Shaping an antibody Fv against a Nocardioides pyridoxamine 5'-phosphate oxidase

The site on this pyridoxamine 5'-phosphate oxidase from Nocardioides poses a problem of mixed chemistry. It brings together the N-terminal strand, a short helix, and strand and loop residues from later in the chain, so aspartates and an arginine sit among nonpolar side chains. A binder has to cover the greasy parts while accommodating charges of both signs.

Target sequence: MSIPVDVADLPAAVAGFEQAFLLTTPRNGERAGRVKAVSVAPVVEGGRVRLPGPGRGTVLNVQDNPEATLLFAPTDPAAHSLLVDGRAEVDGDDVVLVATSAVLHRSHA

Starting Fv: VH: EVQLQQSGPELVKPGASVKVSCKASGYTFTDSTVYWVKQNHGESLEWIAYIIVRDDDAFYNQKFQGKATVTLDKSSSTAFMHLNSLTSEDSAVYYCARLSMGTFFWGQGTLVTVSA VL: QAVVTQESALTTSPGETVTLTCRSSTGDEAAGELPNWVQEKPDHLFSGLIGVFNYRMPGVPARFSGSLTGDKAVLTITGAQTEDEAIYFCALYDDDDLVFGGGTKLTVL

Here is the predicted structure of the unmutated complex.
Amino acid sequence: MSIPVDVADLPAAVAGFEQAFLLTTPRNGERAGRVKAVSVAPVVEGGRVRLPGPGRGTVLNVQDNPEATLLFAPTDPAAHSLLVDGRAEVDGDDVVLVATSAVLHRSHA
Amino acid sequence: EVQLQQSGPELVKPGASVKVSCKASGYTFTDSTVYWVKQNHGESLEWIAYIIVRDDDAFYNQKFQGKATVTLDKSSSTAFMHLNSLTSEDSAVYYCARLSMGTFFWGQGTLVTVSA
Amino acid sequence: QAVVTQESALTTSPGETVTLTCRSSTGDEAAGELPNWVQEKPDHLFSGLIGVFNYRMPGVPARFSGSLTGDKAVLTITGAQTEDEAIYFCALYDDDDLVFGGGTKLTVL
């Protein structure tokens, strides 16, 4: 179901994906533990991924909890997704994900 | 350039153990996954185990569970595979391989011969 | 448990285009099993050629390409050269299991 992808290979691994979502989860407050998922247009620079303007709610979540996941969704529902885990940083209105691990994942549909 | 340098050939008796080393260079070892692969003479390749270096997380092919143990020395960028209770069926060439895009950069192989 | 089948041997000539095939015993899942290709030259000199998503590994000549046709993975060598004489292994990811084919011996005369 899952195949490890080295962080160094992210630029090659993302090349076939047209959709990505940033998943963030606050630790504190009324929404603690609730995942927020937003569409993003990632700019991959090695092991760092810039996520321009993902929205104020996402920025607040990252400031509260920097652990985040970037999901690259396939256009073919039978194909693999790419899941990238990392620690996020806020840079103005943008988020930068410093990737720590990645996997290709496929459910048996 | 990615290089994986394996220890030299081993000639051992049945029941013995062997430790194969795999020294990595030319890339960031801690960002990688190392596979171990067996090739019997004239037979296809079989994966034995892989280890995710950053987390020191080892995963084993069920066929080799209890036969093989993989470990790391991160300070020397070296992976190890231990084979125990050797029989003639364990005589093979063993490779370490660094996972890249689902295929590998390969070590040169280590011949293990189990002979009475 | 999947079995991966390849031609045992093929012969070609310099300058010719040759195709090697790779098929899973499950048949219908080859595309979802992330095919990849490995070259073995004498003496046990192994090189990854084509990764998942038909990614050509660094240093691999452009004459090597991977593709999918129906239920098969295909390695194409466009304009074979004498140095391409080798054994070519296909491998598939069946769940978390990496399954190698028996290899195809390519002779270039």
């Amino acid at each position: 179901m899952s195949i490890p992808v080295d962080v160094a290979d992210l630029p090659a691994a993302v090349a076939g994906f047209e959709q990505a979502f940033l998943l963030t989860t606050p630790r504190n407050g009324e929404r603690a533990g609730r995942v927020k998922a937003v569409s993003v247009a990632p700019v991959v620079e090695g092991g760092r991924v810039r996520l321009p303007g993902p929205g104020r709610g996402t920025v607040l979540n990252v400031q509260d909890n920097p652990e985040a996941t970037l999901l690259f969704a396939p256009t073919d529902p039978a194909a693999h997704s790419l899941l990238v885990d990392g620690r996020a940083e806020v840079d103005g209105d943008d988020v930068v994900l410093v990737a720590t691990s990645a996997v290709l994942h496929r459910s048996h549909a | 350039e990615v290089q994986l340098q394996q220890s030299g050939p081993e000639l051992v008796k049945p029941g013995a153990s062997v430790k194969v080393s795999c020294k990595a260079s030319g890339y960031t070892f801690t960002d990688s996954t190392v596979y171990w692969v067996k090739q019997n003479h004239g037979e296809s390749l079989e994966w034995i185990a892989y280890i995710i270096v950053r987390d020191d997380d080892a995963f084993y092919n069920q066929k080799f569970q209890g036969k093989a143990t993989v470990t790391l020395d991160k300070s020397s960028s070296t992976a190890f595979m231990h084979l125990n209770s050797l029989t003639s069926e364990d005589s093979a060439v063993y490779y370490c391989a660094r996972l890249s895009m689902g295929t590998f950069f390969w070590g040169q192989g280590t011949l293990v011969t189990v002979s009475a | 448990q999947a079995v991966v089948t390849q031609e045992s041997a093929l012969t070609t000539s310099p300058g010719e285009t040759v195709t090697l095939t790779c098929r899973s015993s499950t048949g219908d899942e080859a595309a979802g099993e992330l095919p990849n290709w490995v070259q073995e030259k004498p003496d046990h000199l192994f090189s990854g050629l084509i990764g998942v998503f038909n990614y050509r590994m660094p240093g691999v000549p452009a004459r090597f390409s991977g593709s999918l046709t129906g239920d098969k993975a295909v390695l194409t060598i466009t304009g074979a050269q004498t140095e391409d004489e080798a054994i070519y292994f296909c491998a598939l990811y069946d769940d978390d299991d990496l399954v190698f084919g028996g290899g195809t011996k390519l002779t270039v005369l």

All structures here are computed, and each change in binding reflects how a structure prediction model rates the variant's interface, with nothing measured. Numbering is sequential along each chain. Antibody residues carry a VH or VL label, and each step is compared with the reference, the best design up to that point.

In the starting model, CDR-H3 lies along the helix, with VH R98 near target D6 and VH S100 and VH M101 at target D9. VH Y50 and VH L99 rest on target P4, while VL L34 and VL Y93 cover target I3. VL F53 and VL Y55 touch target L104 and A12, respectively.

Step 1. VH M101F ranks worse than the starting design. The methionine, in CDR-H3, lies against target D9, A12 and A13, and its backbone hydrogen bonds to D9. With phenylalanine, the model no longer places the Fv with confidence. A flexible chain can follow the shallow surface made by two helical alanines, whereas a rigid ring probably cannot.

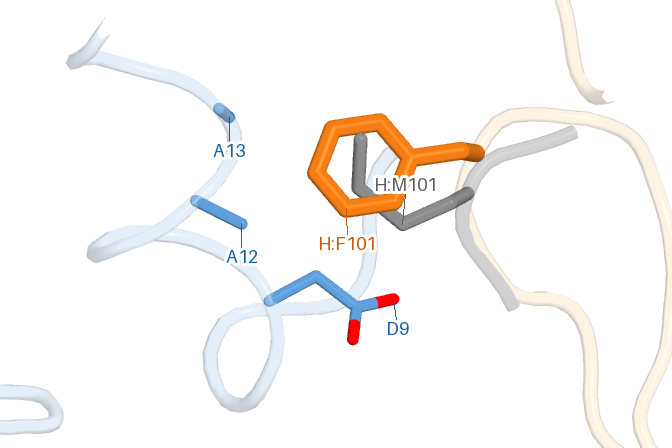
VH M101F beside target D9, A12 and A13, with the old side chain gray, the new one orange and target residues blue. Each close-up shows one of several predicted models, with close polar atoms joined by dashes; the description keeps to bonds found in a majority of the models.

Step 2. With VH V34M, predicted binding is essentially unchanged. Neither valine nor methionine at this CDR-H1 position keeps up any contact with the target, so the extra length appears to have nothing to offer the interface. The reference keeps its valine.

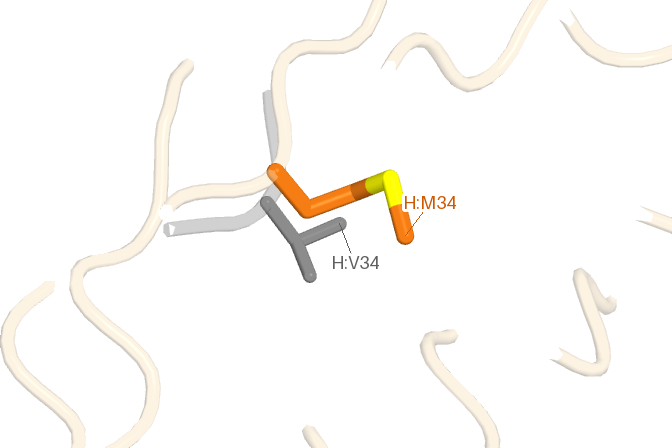
VH V34M, with no target residue near enough to be drawn.

Step 3. VL L34I comes out behind in the prediction. The CDR-L1 leucine nestles against target I3 and H80, and its isomer leaves the pose uncertain. The two are equally large and similarly nonpolar, which points to shape. Isoleucine branches next to the backbone and may be unable to put its bulk where leucine does.

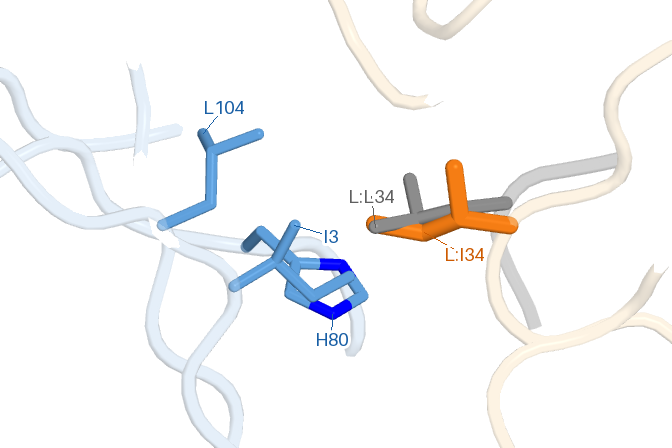
VL L34I with target I3, H80 and L104.

Step 4. The predicted effect of VH R98T is negative. The arginine reaches from CDR-H3 to form a salt bridge with target D6. Threonine is short and neutral, so it cannot reproduce that pairing, and no reliable binding geometry emerges. The ion pair plausibly helps hold the loop at the start of the helix.

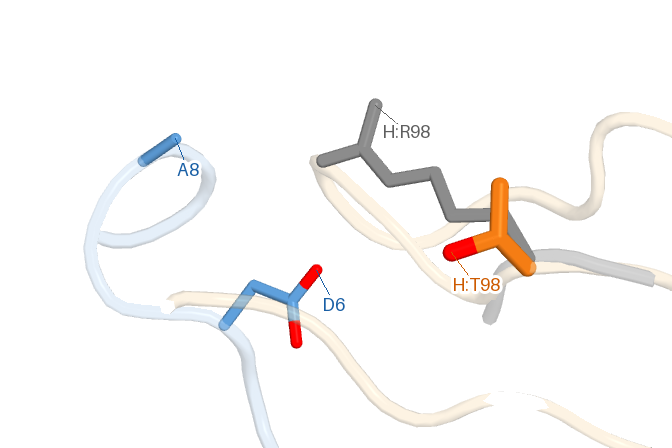
VH R98T near target D6 and A8, with the variant laid onto the earlier design's pose.

Step 5. VH S32D scores below the reference. The CDR-H1 serine only grazes target D6, yet replacing it leaves the model unsure how the proteins meet. The likely trouble is a new carboxylate beside the one on D6. Even a position that contributes little contact can be sensitive to charge.

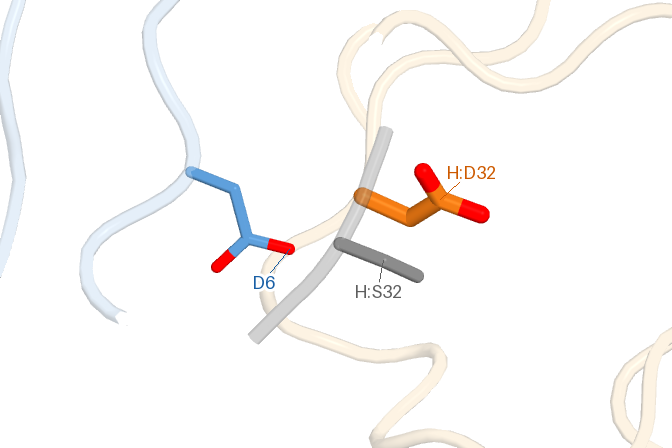
VH S32D next to target D6.

Step 6. VH R54T ranks about level with the reference. The CDR-H2 arginine leans on target T100 and hydrogen bonds to its backbone, while threonine makes no lasting contact. Losing both interactions at so little cost suggests that they are dispensable, perhaps because ordering a long, mobile side chain offsets what it gains. The arginine stays.

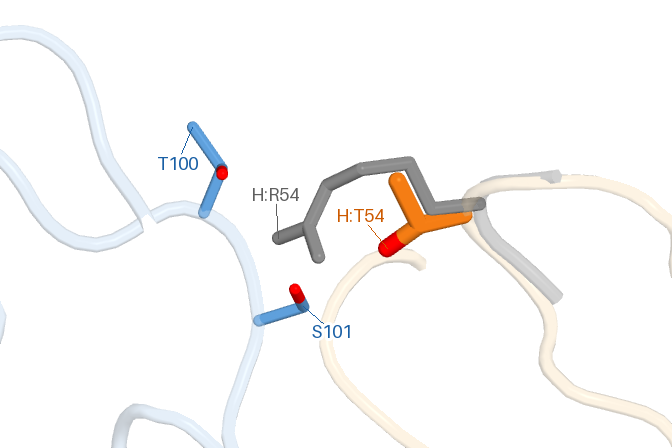
VH R54T with target T100 and S101.

Step 7. For VL L34R, predicted binding is reduced. A long, charged side chain replaces the leucine that covers target I3 and H80, and the complex has no well-defined arrangement. Burying a guanidinium against I3 would be costly. Taken with step 3, this suggests that the spot needs both the nonpolar character and the shape of leucine.

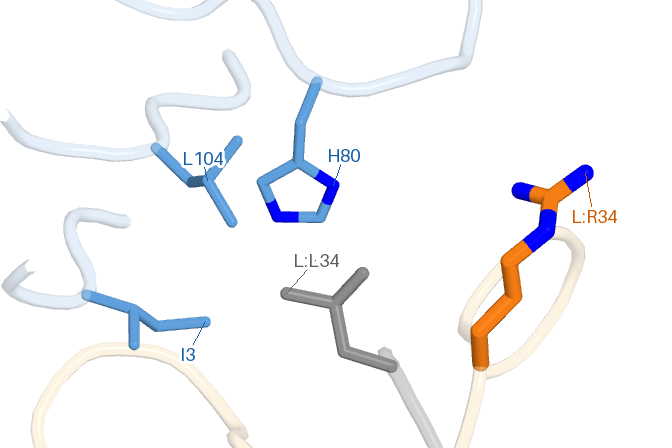
VL L34R near target I3, H80 and L104, with the variant superposed on the earlier design's pose.

Step 8. VH Y50R and VL F53T, made together, rank worse. The CDR-H2 tyrosine had rested on target P4 and the CDR-L2 phenylalanine on target L104, and the double mutant cannot be positioned convincingly. Each mutation takes an aromatic ring off a nonpolar partner, substituting a charge in one case and a small polar group in the other. Either or both could be responsible.

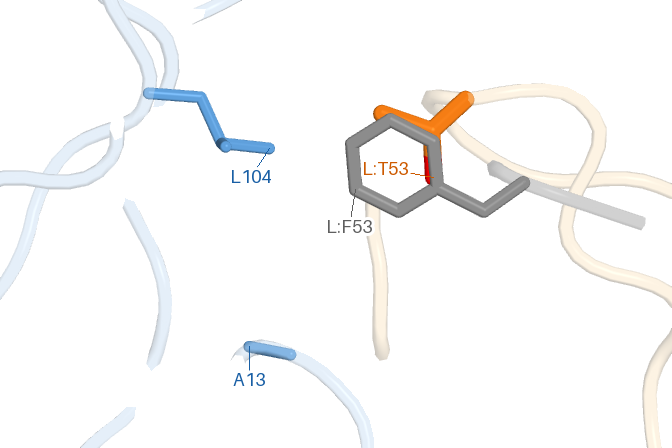
VL F53T with target A13 and L104.

Step 9. VH R98Y falls behind the reference in the prediction. Tyrosine has more reach than the threonine of step 4 and can also donate a hydrogen bond, but it cannot replace the salt bridge to target D6, and the pose is again unresolved. Both neutral replacements fit the inference that positive charge matters here.

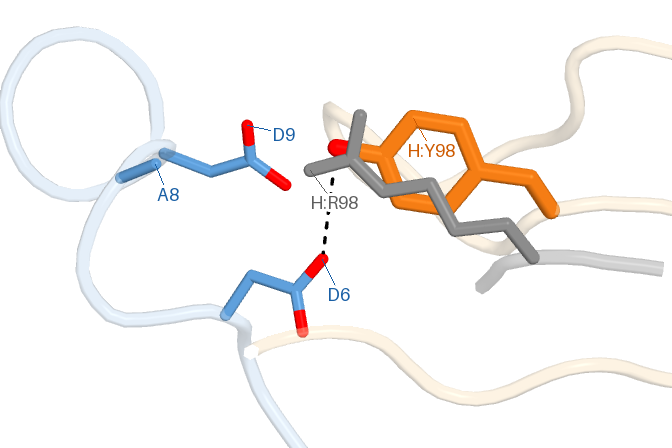
VH R98Y near target D6, A8 and D9.

Step 10. VH D31E with VL G32Q scores above the reference. In CDR-L1, glutamine keeps the backbone hydrogen bond that glycine made to target R106 and adds packing against target A78. In CDR-H1, glutamate brushes target D6 and V7 as aspartate did, and now skims T100 too. Nearby, VH T33 comes to rest on target P4. The added packing is a reasonable explanation, but the credit cannot be divided between the mutations. Both are carried into the new reference.

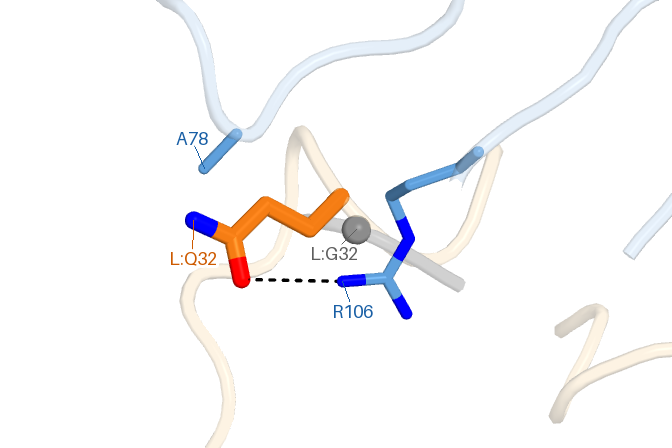
VL G32Q with target A78 and R106.

Step 11. VL Q32L has a negative predicted effect. Leucine might seem a natural partner for an alanine, but it loses both the packing on target A78 and the backbone hydrogen bond to target R106. The neighbouring VL E33 also ends up close to target D76, acid against acid. Since a main-chain bond disappears after a side-chain change, the loop has probably shifted relative to the target. Glutamine is retained.

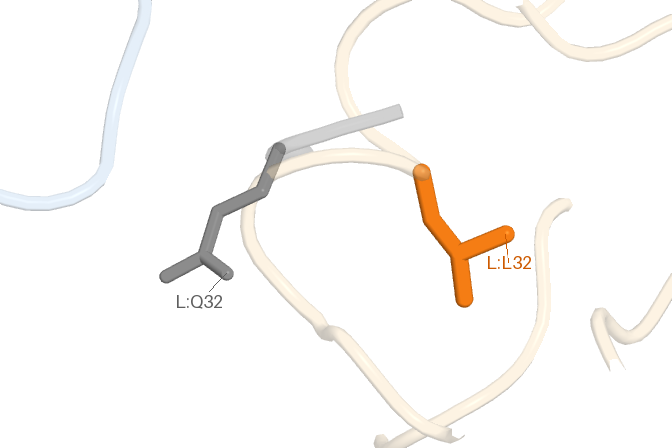
VL Q32L, with the old binder laid onto the new pose and no target residue close enough to be drawn.

Step 12. The pair VH R98L and VL D96M ranks far worse. Leucine cannot form the salt bridge to target D6, and methionine removes the CDR-L3 aspartate that, in this reference, hydrogen bonds to the backbone of target S2. The model finds no trustworthy placement. Steps 4 and 9 make the lost arginine a likely contributor, but the share due to VL D96M is unknown.

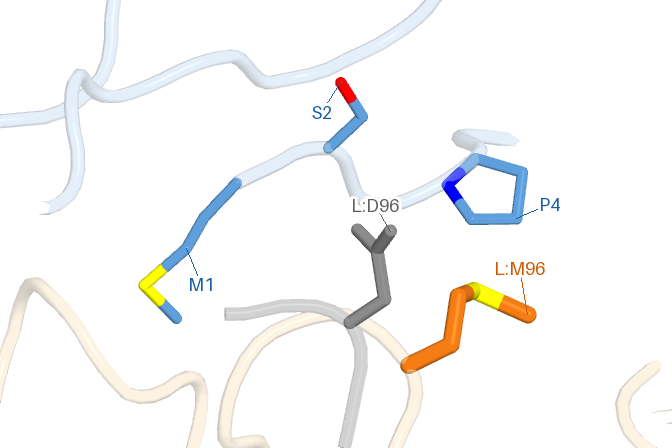
VL D96M with target M1, S2 and P4.

Step 13. VH S100A combined with VL D96N scores far below the reference. Alanine lacks the hydroxyl with which the CDR-H3 serine bonds to target D9. Asparagine keeps the shape of aspartate but loses its charge, which could weaken the bond to the backbone of target S2. Small as these changes are, the docking becomes uncertain. Both this step and the previous one alter VL D96, which casts suspicion on that position without isolating it.

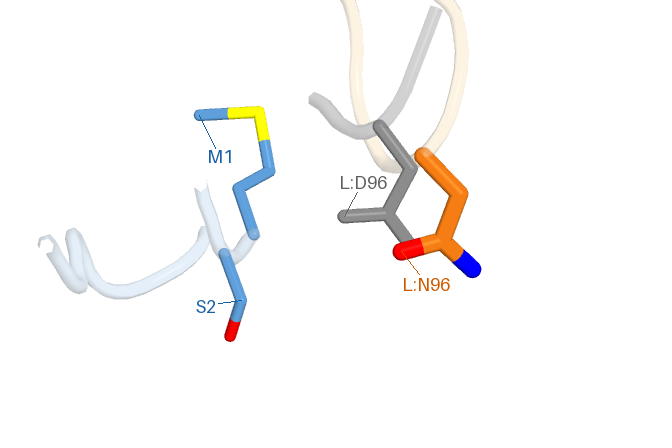
VL D96N beside target M1 and S2.

Step 14. With VL E33R, predicted binding is improved. The CDR-L1 glutamate has no persistent partner in the reference, and the arginine lies near target R106, a like charge, so the contacts do not explain the gain. Removing an acid that can stray toward target D76, as in step 11, might help, but that is conjecture. This variant becomes the reference.

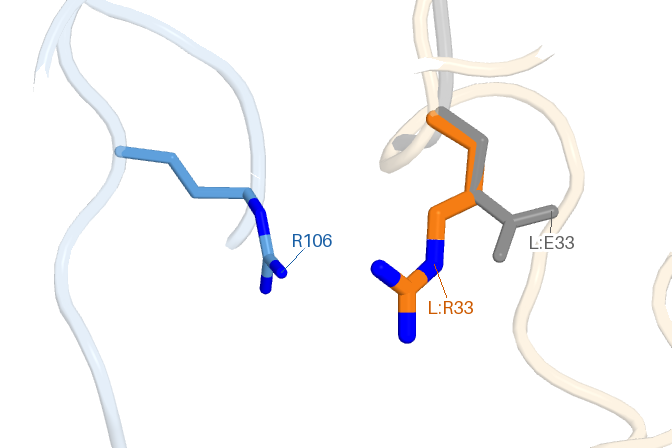
VL E33R near target R106.

Step 15. VH E31T comes out far ahead in the prediction. Glutamate only skirts target D6 and V7, whereas threonine hydrogen bonds to D6 and packs against V7. Its chemistry suits this pair of neighbours, with a hydroxyl for the acid and a methyl for the valine. It also removes the negative charge that both aspartate and glutamate placed near D6, which probably adds to the benefit. The mutation joins the reference.

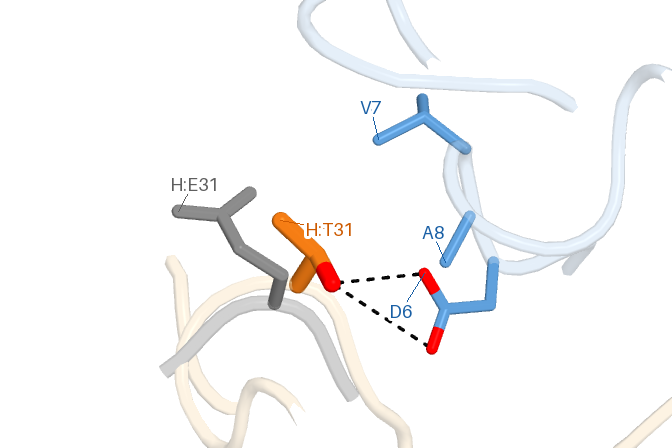
VH E31T with target D6, V7 and A8.

Step 16. VH I52V leaves predicted binding about the same. The CDR-H2 isoleucine sits against target P4, and valine, one carbon smaller, only just reaches it. VH T33 and VH L99 also cover this proline, which may be why the looser contact is tolerated. Isoleucine is kept.

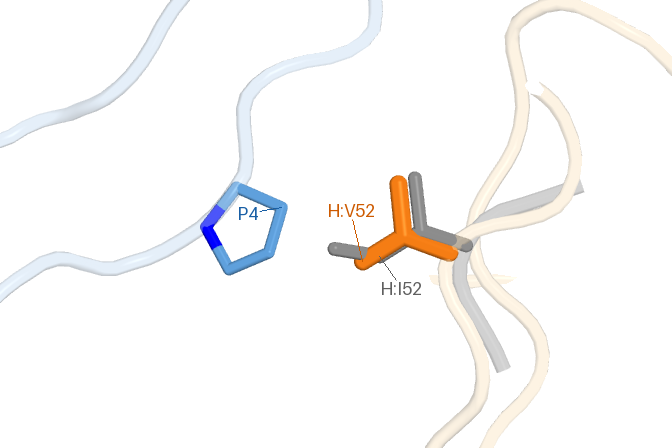
VH I52V beside target P4.

The best design overall is the one from step 15. It differs from the start by VH D31T, VL G32Q and VL E33R, ranks far better in the prediction, and has a confidently modelled interface.

Final Fv: VH: EVQLQQSGPELVKPGASVKVSCKASGYTFTTSTVYWVKQNHGESLEWIAYIIVRDDDAFYNQKFQGKATVTLDKSSSTAFMHLNSLTSEDSAVYYCARLSMGTFFWGQGTLVTVSA VL: QAVVTQESALTTSPGETVTLTCRSSTGDEAAQRLPNWVQEKPDHLFSGLIGVFNYRMPGVPARFSGSLTGDKAVLTITGAQTEDEAIYFCALYDDDDLVFGGGTKLTVL

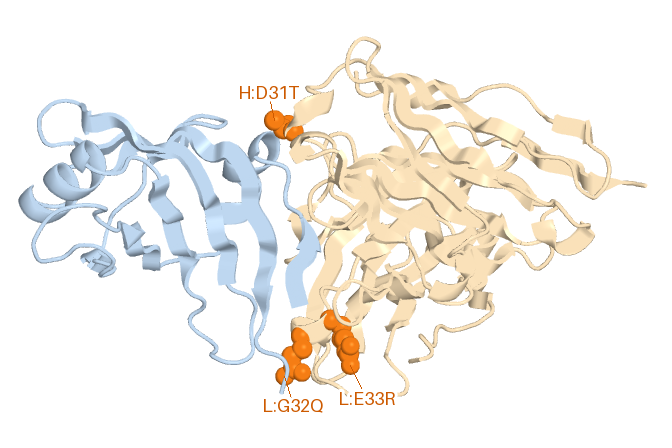
The whole final complex, with the target pale blue, the binder pale orange and the side chains that differ from the start as orange spheres.

What the predictions favor against this target is, first, a set of positive and hydrogen-bonding partners for its D6 and D9. VH R98 forms salt bridges with both in the final model, VH T31 offers D6 a hydroxyl while covering V7, and VH S100 bonds to D9. Acids at VH 31 or VH 32, and neutral replacements for VH R98, are best avoided.

On the nonpolar surfaces, the predictions favor a close match of shape: flexible methionine at VH 101 over target A12 and A13, and leucine at VL 34 against target I3 and H80. A ring at the former, or early branching or charge at the latter, fares worse. VL 32 prefers glutamine to leucine beside target A78 and R106, and VL 33 prefers arginine to glutamate for reasons that remain unclear. VH Y50, VH S100, VL F53 and VL D96 are prudent to keep, although each was changed only as part of a pair. VH 34, VH 52 and VH 54 tolerate the substitutions tried, with no predicted gain.